# Tuning a nanobody against EngB

The target was EngB, a probable GTP-binding protein from a Myxococcales bacterium. The site was a largely helical surface mixing charged and hydrophobic side chains, bordered by the target's C-terminal stretch.

Target sequence: MSPKSRSTESLVKHATFIKSAVWPKAYPEPESYPEIAVAGRSNVGKSSLINKLTGRKQLARVSNTPGRTQLLNFFLINERFTLCDLPGFGYAKVPLSIKKQWGQMLELYLTRREPLRALLILMDIRRTPGEWERNLVTLGSAYGWGIIPIVTKADKLSRSQQKPAIQKIAKTIGLNAKQVIPCSSLNGNGMIDVWRAIQAYVDTPFVPLGDLESEAFTQDHSES

Starting nanobody: QVQLVESGGGLVQPGGSLRLSCAASGFTSNIKLIGWYRQAPGKQRELVARFQTDGRTYYADSVKGRFTISGDNAKNTVYLQMNSLKPEDTAVYYCNALKLSIPPTLTVYIYWGQGTQVTVSS

Here is the predicted structure of the unmutated complex.
Amino acid sequence: MSPKSRSTESLVKHATFIKSAVWPKAYPEPESYPEIAVAGRSNVGKSSLINKLTGRKQLARVSNTPGRTQLLNFFLINERFTLCDLPGFGYAKVPLSIKKQWGQMLELYLTRREPLRALLILMDIRRTPGEWERNLVTLGSAYGWGIIPIVTKADKLSRSQQKPAIQKIAKTIGLNAKQVIPCSSLNGNGMIDVWRAIQAYVDTPFVPLGDLESEAFTQDHSES
Amino acid sequence: QVQLVESGGGLVQPGGSLRLSCAASGFTSNIKLIGWYRQAPGKQRELVARFQTDGRTYYADSVKGRFTISGDNAKNTVYLQMNSLKPEDTAVYYCNALKLSIPPTLTVYIYWGQGTQVTVSS
């Protein structure tokens, strides 16, 4: 069966930019849509994946616009779910103050964003993932949002090379190799699988791992 | 590094109550989650109750309405009040904390206590 027997572009009927944000007060209102976030190191192919998945070059351009590459960028997909494009990590040429802002922005988003259902973690199939990817997996397990591990640029390896590379990557980040989705923005392989993984989270009822109405710790015992 | 010390476990009859304590010490700044897991013999460790520092709490469905997590941020101590205890609550209860370190990168640290035994038996 051809890997491109059906394009995800035809499954994305509508995709529109909502807004950019840095801090929680600027996030879109949480009650409307389940949310899927996309993370990866710079140059992992995140923009290419978003473009290939949605068929919307305009979405990738919004995130790559000067002044927006270091922001959270929110898009509404099919009037059914929000896609949040996170700033890339590991830019070697940015000042430490910008790296600090990235860390704070990501901490607040990943620990406070109530509609977040899953995080796509993009990793280059040719590179060994590091502590950043492992930390995201650990954080998702702790907060209860899902992990969709994706290895990009799979076309750069032969099929015989892909399986061992995926097994090594999965072991390194502490996930099962069967969970890892290989994909290529060049030939479109794997995009249907990425879409299906996203829809599994979007279509599943979600019970938050936090209840802001609990009074156990929201009643301030100022004496303490 | 953070140290977690549990206390308050023991043997109780069904329907009884216990209060567990978890004292955190060391470099406790930026702890984001703190709470309780339990592990019965032959079973996987499961999350029981958890406090997030933004005020949210979580309870497993099996304990909701019976267990109450509370804390004293000034004393770095978390409590689990366990009421209406059932034999299926028998387990080793572990305090757990998640700390974030920023910058230059987002780093997650997980700390565990030694555990305290809770046994609910006639």
């Amino acid at each position: 069966m051809s890997p491109k027997s059906r394009s995800t572009e035809s499954l994305v009927k509508h995709a529109t930019f909502i807004k950019s944000a840095v801090w929680p007060k600027a996030y879109p209102e949480p009650e409307s849509y389940p949310e899927i976030a996309v993370a990866g190191r710079s140059n992992v192919g995140k923009s290419s994946l978003i473009n290939k998945l949605t068929g919307r070059k305009q979405l990738a351009r919004v995130s790559n616009t000067p002044g927006r590459t270091q922001l959270l960028n929110f898009f509404l997909i099919n009037e059914r779910f929000t896609l949040c494009d996170l700033p890339g990590f590991g830019y070697a040429k940015v000042p430490l103050s910008i790296k600090k802002q990235w860390g704070q922005m990501l901490e607040l988003y990943l620990t406070r964003r109530e509609p977040l259902r899953a995080l796509l973690i993009l990793m280059d199939i040719r590179r060994t993932p590091g502590e950043w990817e492992r930390n995201l997996v650990t954080l998702g397990s702790a907060y209860g949002w899902g992990i969709i591990p994706i290895v990009t640029k799979a076309d750069k390896l032969s099929r015989s090379q892909q399986k061992p590379a995926i097994q090594k990557i999965a072991k390194t980040i502490g996930l099962n190799a069967k969970q890892v989705i290989p994909c290529s923005s060049l030939n479109g392989n794997g995009m249907i699988d990425v879409w299906r993984a996203i829809q599994a989270y979007v279509d599943t009822p979600f019970v938050p791992l936090g209840d802001l109405e609990s009074e156990a710790f929201t009643q301030d015992h100022s004496e303490s | 590094q953070v140290q977690l010390v549990e206390s308050g476990g023991g043997l109780v009859q069904p329907g009884g109550s216990l209060r567990l304590s978890c004292a955190a010490s060391g470099f406790t700044s930026n702890i984001k989650l703190i709470g309780w897991y339990r592990q019965a013999p032959g079973k996987q460790r499961e999350l029981v109750a958890r406090f997030q520092t933004d005020g949210r709490t979580y309870y497993a469905d099996s304990v909701k309405g019976r267990f109450t997590i509370s804390g004293d941020n000034a004393k770095n101590t978390v409590y689990l009040q366990m009421n209406s205890l059932k034999p299926e609550d028998t387990a080793v209860y572990y305090c757990n904390a998640l700390k974030l370190s920023i910058p230059p990168t987002l780093t997650v640290y997980i700390y565990w206590g030694q555990g305290t035994q809770v046994t609910v038996s006639s």

All structures and binding effects here were predicted by computation, and none was measured in an experiment. Residues are numbered sequentially along each chain, not by an antibody scheme.

At the start, the binder's CDR1 loop paired K32 with target E107 and laid L33 against target A142 and Y143. CDR2 reached target E114, A142 and the stretch around L209, while CDR3 lay across the target helices bearing K100 and N135. Each design was built on, and compared with, the best one so far, called the template.

## CDR2 and the tip of CDR3

Let's talk about R56K in CDR2 and L106V in CDR3. Together they were predicted to hurt binding badly. Binder R56 had formed a salt bridge with target E114, hydrogen-bonded to the backbone of T111 and rested against G210. The backbone of binder L106 had hydrogen-bonded to target N135.

The variant could not be placed reliably on the target. Lysine offers fewer hydrogen bonds than arginine, and valine's branching restricts the backbone, but neither change could be blamed alone. Both were dropped.

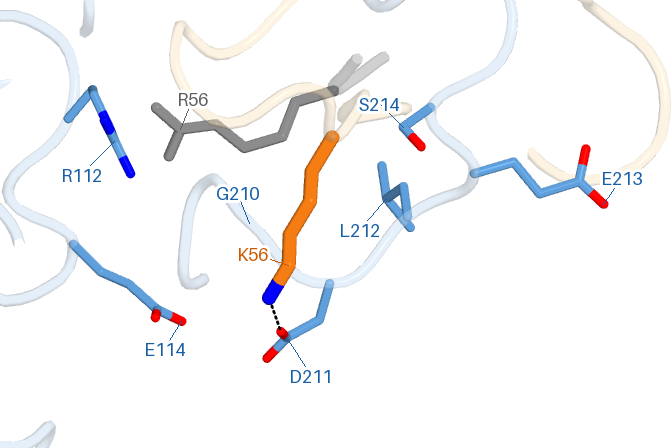
R56K near target R112, E114 and G210, with the old side chain in gray, the new one in orange and target residues in blue. The close-ups each come from a single predicted structure, whose polar contacts are dashed; a bond that most other predictions lack is treated as absent in the text.

All told, the P103F variant was predicted to bind about as well as the template. In CDR3, the proline had touched target K100, and the larger phenylalanine reached L96 too. The binder shifted, gaining contacts with target L209 and W132 while losing others with G210, S214 and T138. These may have cancelled out, and the proline stayed.

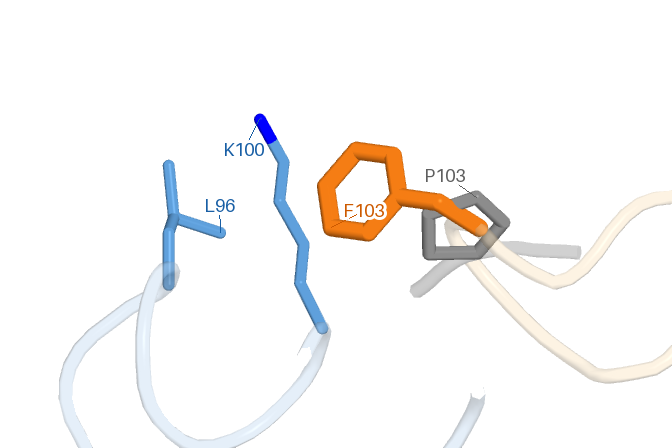
P103F beside target L96 and K100.

For R50I, in CDR2, the predicted effect on binding was strongly unfavorable. Binder R50 had donated a hydrogen bond to the backbone of target A142, which isoleucine's short hydrocarbon side chain cannot do. No dependable complex emerged, and the change was discarded.

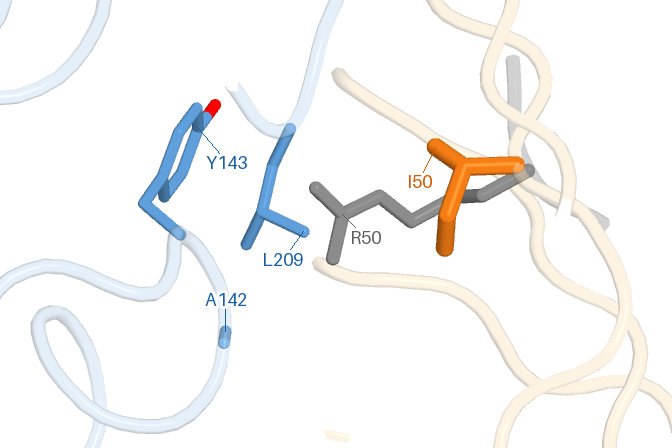
R50I, with the variant laid onto the template's pose, near target A142, Y143 and L209.

Let's talk about R50Y at the same position. It was also predicted to hurt binding severely, leaving no trustworthy pose. Tyrosine can donate a hydrogen bond, but from a rigid, bulky ring. Reaching the backbone of target A142 probably called for a long, flexible, positively charged donor, and the template kept its arginine.

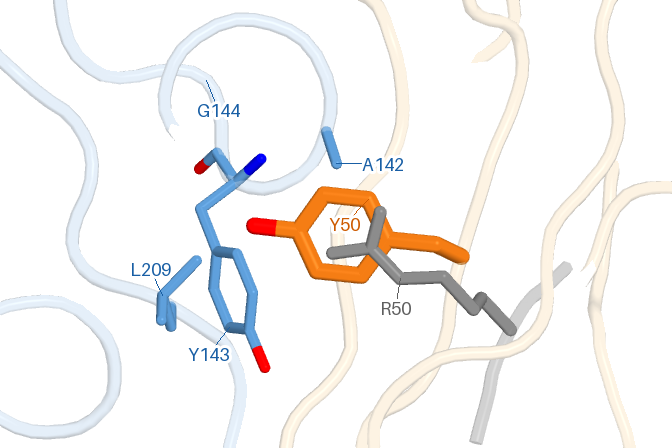
R50Y near target A142, Y143, G144 and L209.

All told, the variant with T53D and Y58N, both in CDR2, bound more strongly in the prediction. Binder T53 had lacked a steady partner, whereas aspartate formed a salt bridge with target R112. Binder N58 leaned on target L209, as the tyrosine had.

The pose adjusted: binder N30 gained a hydrogen bond to target E107, and binder L100 met target L139. Packing against target S214 and T138 thinned, and binder K32 came close to the like-charged target R112. The salt bridge was a plausible source of the gain, though this design did not separate the changes. Both went into the new template.

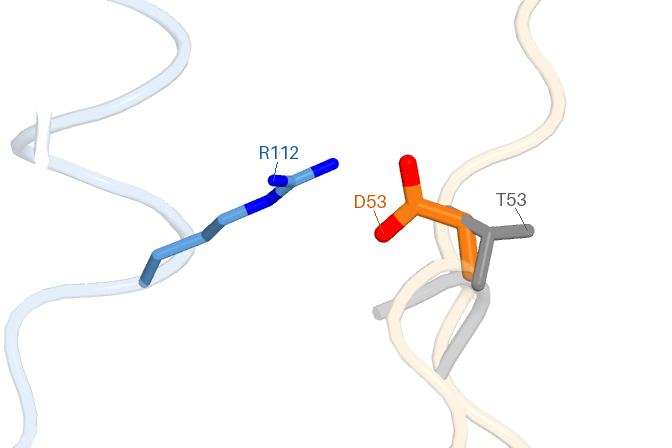
T53D beside target R112, with the old binder laid onto the new pose.

For Q52R with R56K, both in CDR2, the computed effect on binding was essentially nil. Binder Q52 had only grazed target T111 and Y143, and arginine likewise only grazed T111 and R112. Binder K56 kept the salt bridge to target E114 but lost the hydrogen bond to T111.

Elsewhere, binder I34 met target F217, binder N30 lost its hydrogen bond, and binder K32 left target R112. A positive charge seemed sufficient at position 56 in this setting. Neither change was kept.

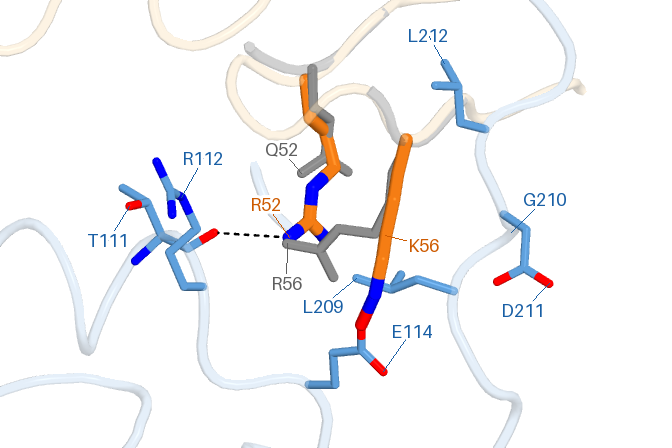
Q52R and R56K near target T111, R112 and E114, with the old binder laid onto the new pose.

## Around target E107, R112 and E114

Let's talk about I102H and Y109G, both in CDR3. The pair made no clear difference to predicted binding. Histidine preserved the isoleucine's packing against target G103 and E107, added Q104 and hydrogen-bonded to E107. Binder position 109 had no steady partner before or after.

Binder L106 and I110 also gained contacts, with target E107 and T138 respectively. The cost of burying a polar ring, or glycine's flexibility, may have offset these additions. The template stood.

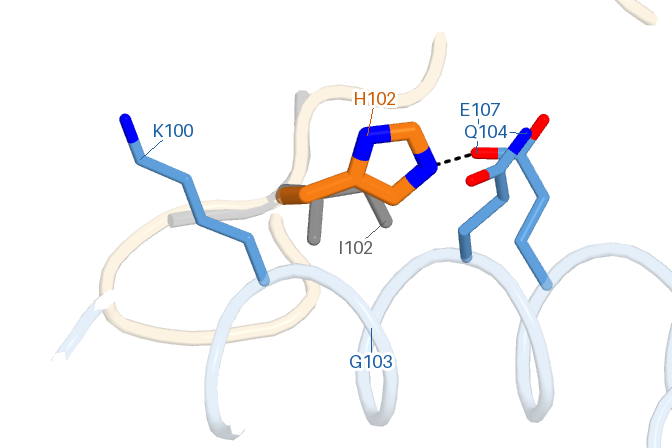
I102H among target K100, G103, Q104 and E107.

All told, the variant combining R56K and P103F was expected to bind much like the template. Binder K56 again held target E114 without the bond to T111, while binder F103 touched target K100, as proline had. Binder I110 gained target T138, and binder N30 let go of target E107.

Neither change was carried forward. The repeated tolerance of lysine cast suspicion on L106V in the first design, although that design had a different template.

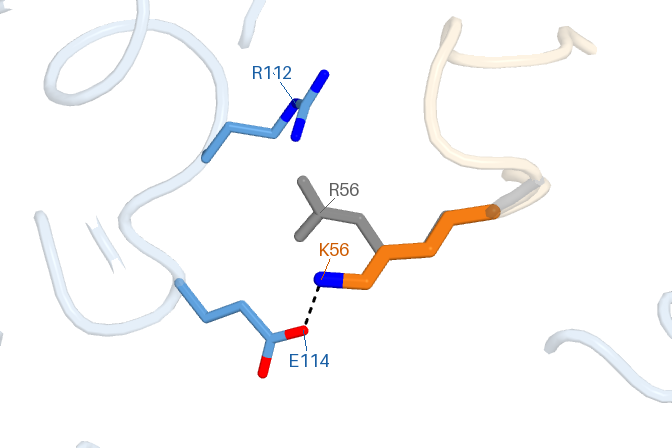
R56K near target R112 and E114, with the old binder laid onto the new pose.

For D53N, in CDR2, the modelled effect on binding was unfavorable. Asparagine has nearly the shape of aspartate but no charge, and the salt bridge to target R112 gave way to glancing contact with R112 and Y143. Binder N30 also lost its hydrogen bond, but that had happened in neutral designs too. This single change therefore pointed to the negative charge as what mattered, and D53 stayed.

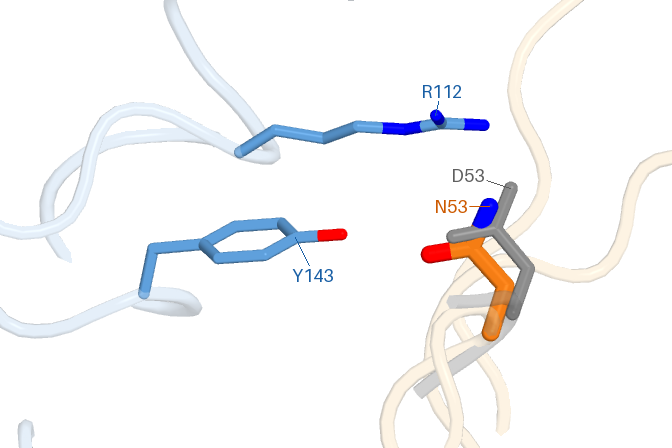
D53N beside target R112 and Y143.

## Along CDR3

Let's talk about L100V. It left predicted binding about where it was. The leucine had spanned target E107 and L139, while the shorter valine reached only E107. As the pose shifted, binder L106 settled against target E107 and binder N30 lost its bond there. Reaching L139 from this position appeared dispensable, but shortening brought no advantage, so leucine remained.

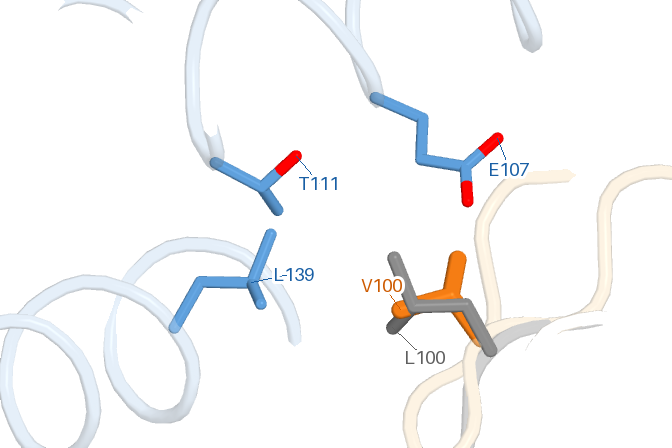
L100V near target E107, T111 and L139.

All told, the Y109T variant was computed to bind much as the template did. Neither side chain made lasting contact with the target, and the bond from binder N30 to target E107 again disappeared without evident cost. Together with the earlier glycine, this suggested that the interface asked little of position 109. The change was not kept.

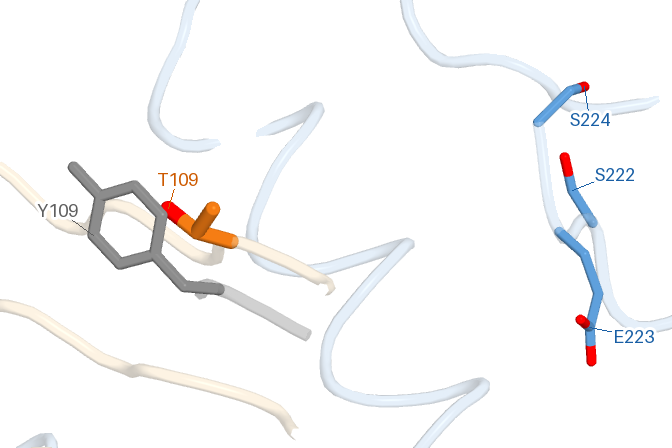
Y109T with target S222, E223 and S224.

For T107I, the predicted effect on binding was favorable. The threonine had merely brushed target N135, whereas isoleucine packed against target E131. The pose also moved so that binder I102 met target W132.

Although glutamate ends in a charge, its methylene groups offer a surface for a nonpolar neighbor. Better packing there and against the tryptophan probably explained the gain. This design became the template.

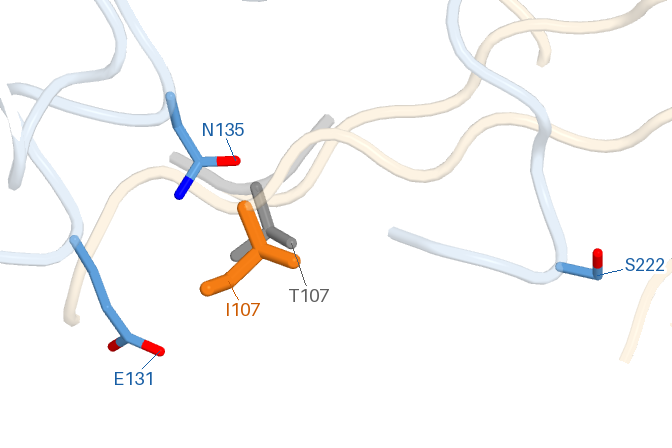
T107I near target E131, N135 and S222.

Let's talk about Y111F, at the end of CDR3. It did not appreciably change modelled binding. The tyrosine had made only faint contact with target H221, and phenylalanine had no steady partner. The hydroxyl seemed to contribute little, and the template was left alone.

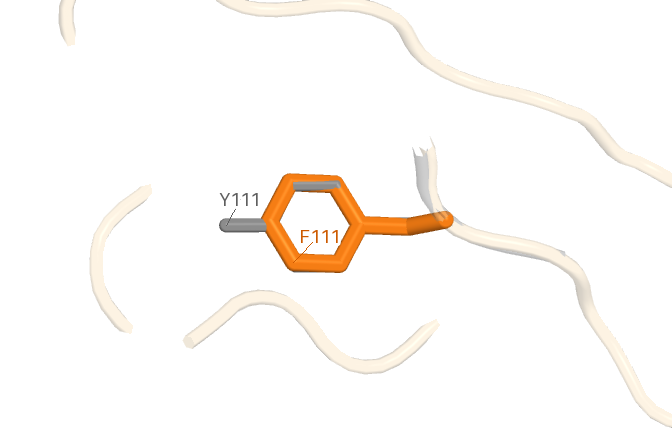
Y111F, with the old binder laid onto the new pose and no target residue close enough to draw.

## Around target A142 and Y143

All told, the L33G variant was predicted to bind far more weakly. In CDR1, the leucine had covered target A142 and Y143, and without it no reliable pose was found. Glycine removes the whole hydrophobic side chain and loosens the backbone, and either effect could have been responsible. Leucine was retained.

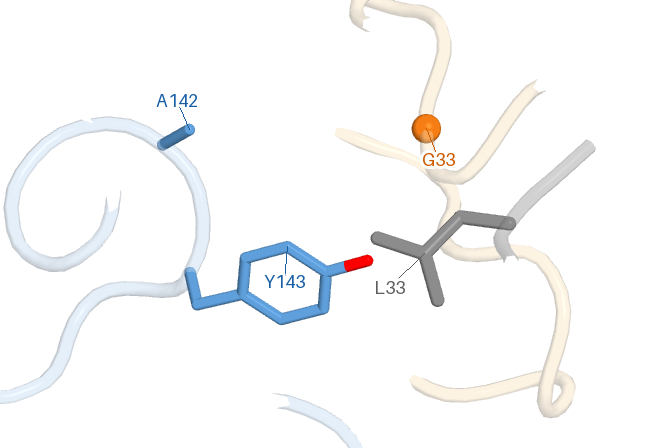
L33G beside target A142 and Y143.

For R50K in CDR2 with P104T in CDR3, the expected effect on binding was unfavorable. Lysine kept the hydrogen bond to the backbone of target A142 but lost the packing that arginine made against L209 in this template. Binder P104 had skimmed target W132, while threonine rested on target L96.

The shifted binder also lost the salt bridge from its R56 to target E114, along with packing from its N58 and I102 onto target L209 and W132. Lysine's preserved bond might explain why the setback was milder than with isoleucine or tyrosine, but the loss could not be assigned to either change alone. Both were dropped.

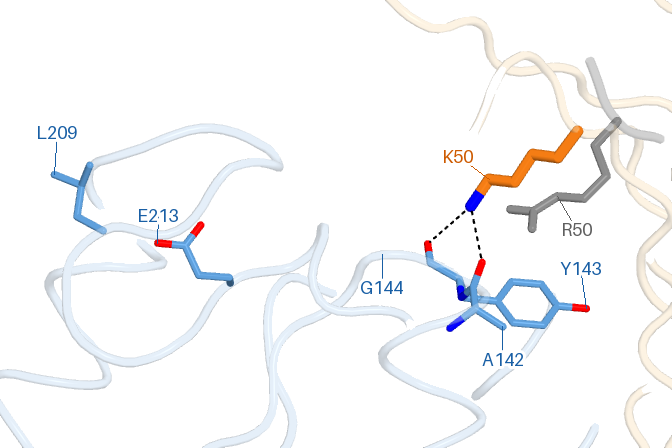
R50K near target A142, Y143 and L209.

## The whole interface

The best design carried T53D, Y58N and T107I. It had a confidently modelled interface and was predicted to bind far better than the starting nanobody.

Final sequence: QVQLVESGGGLVQPGGSLRLSCAASGFTSNIKLIGWYRQAPGKQRELVARFQDDGRTNYADSVKGRFTISGDNAKNTVYLQMNSLKPEDTAVYYCNALKLSIPPTLIVYIYWGQGTQVTVSS

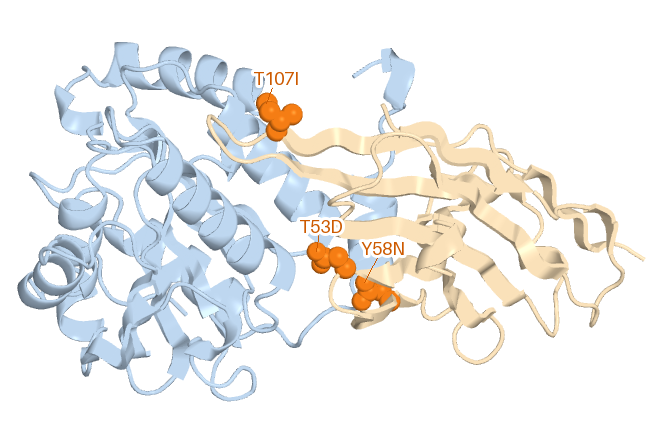
The final complex, with the target in pale blue, the binder in pale orange and side chains that differ from the start as orange spheres.

The predictions favored a binder that matched the target's charges: aspartate at 53 for target R112, a positive side chain at 56 for target E114, and the unchanged lysine at 32 facing target E107. At target A142 and Y143, they favored leucine at binder 33 for hydrophobic cover and arginine at binder 50 to reach the backbone.

Along CDR3, they favored nonpolar packing on the target helix from E131 to L139, notably isoleucine at binder 107. The backbones of binder L106 and V108 hydrogen-bonded to target N135 in the middle of that helix. Binder positions 52, 100, 102, 103, 109 and 111 tolerated the substitutions tried, without benefit.

The changes to avoid, by these predictions, were stripping the side chain from binder 33, putting isoleucine or tyrosine at 50, and neutralizing 53. The pairs R56K with L106V and R50K with P104T were also disfavored.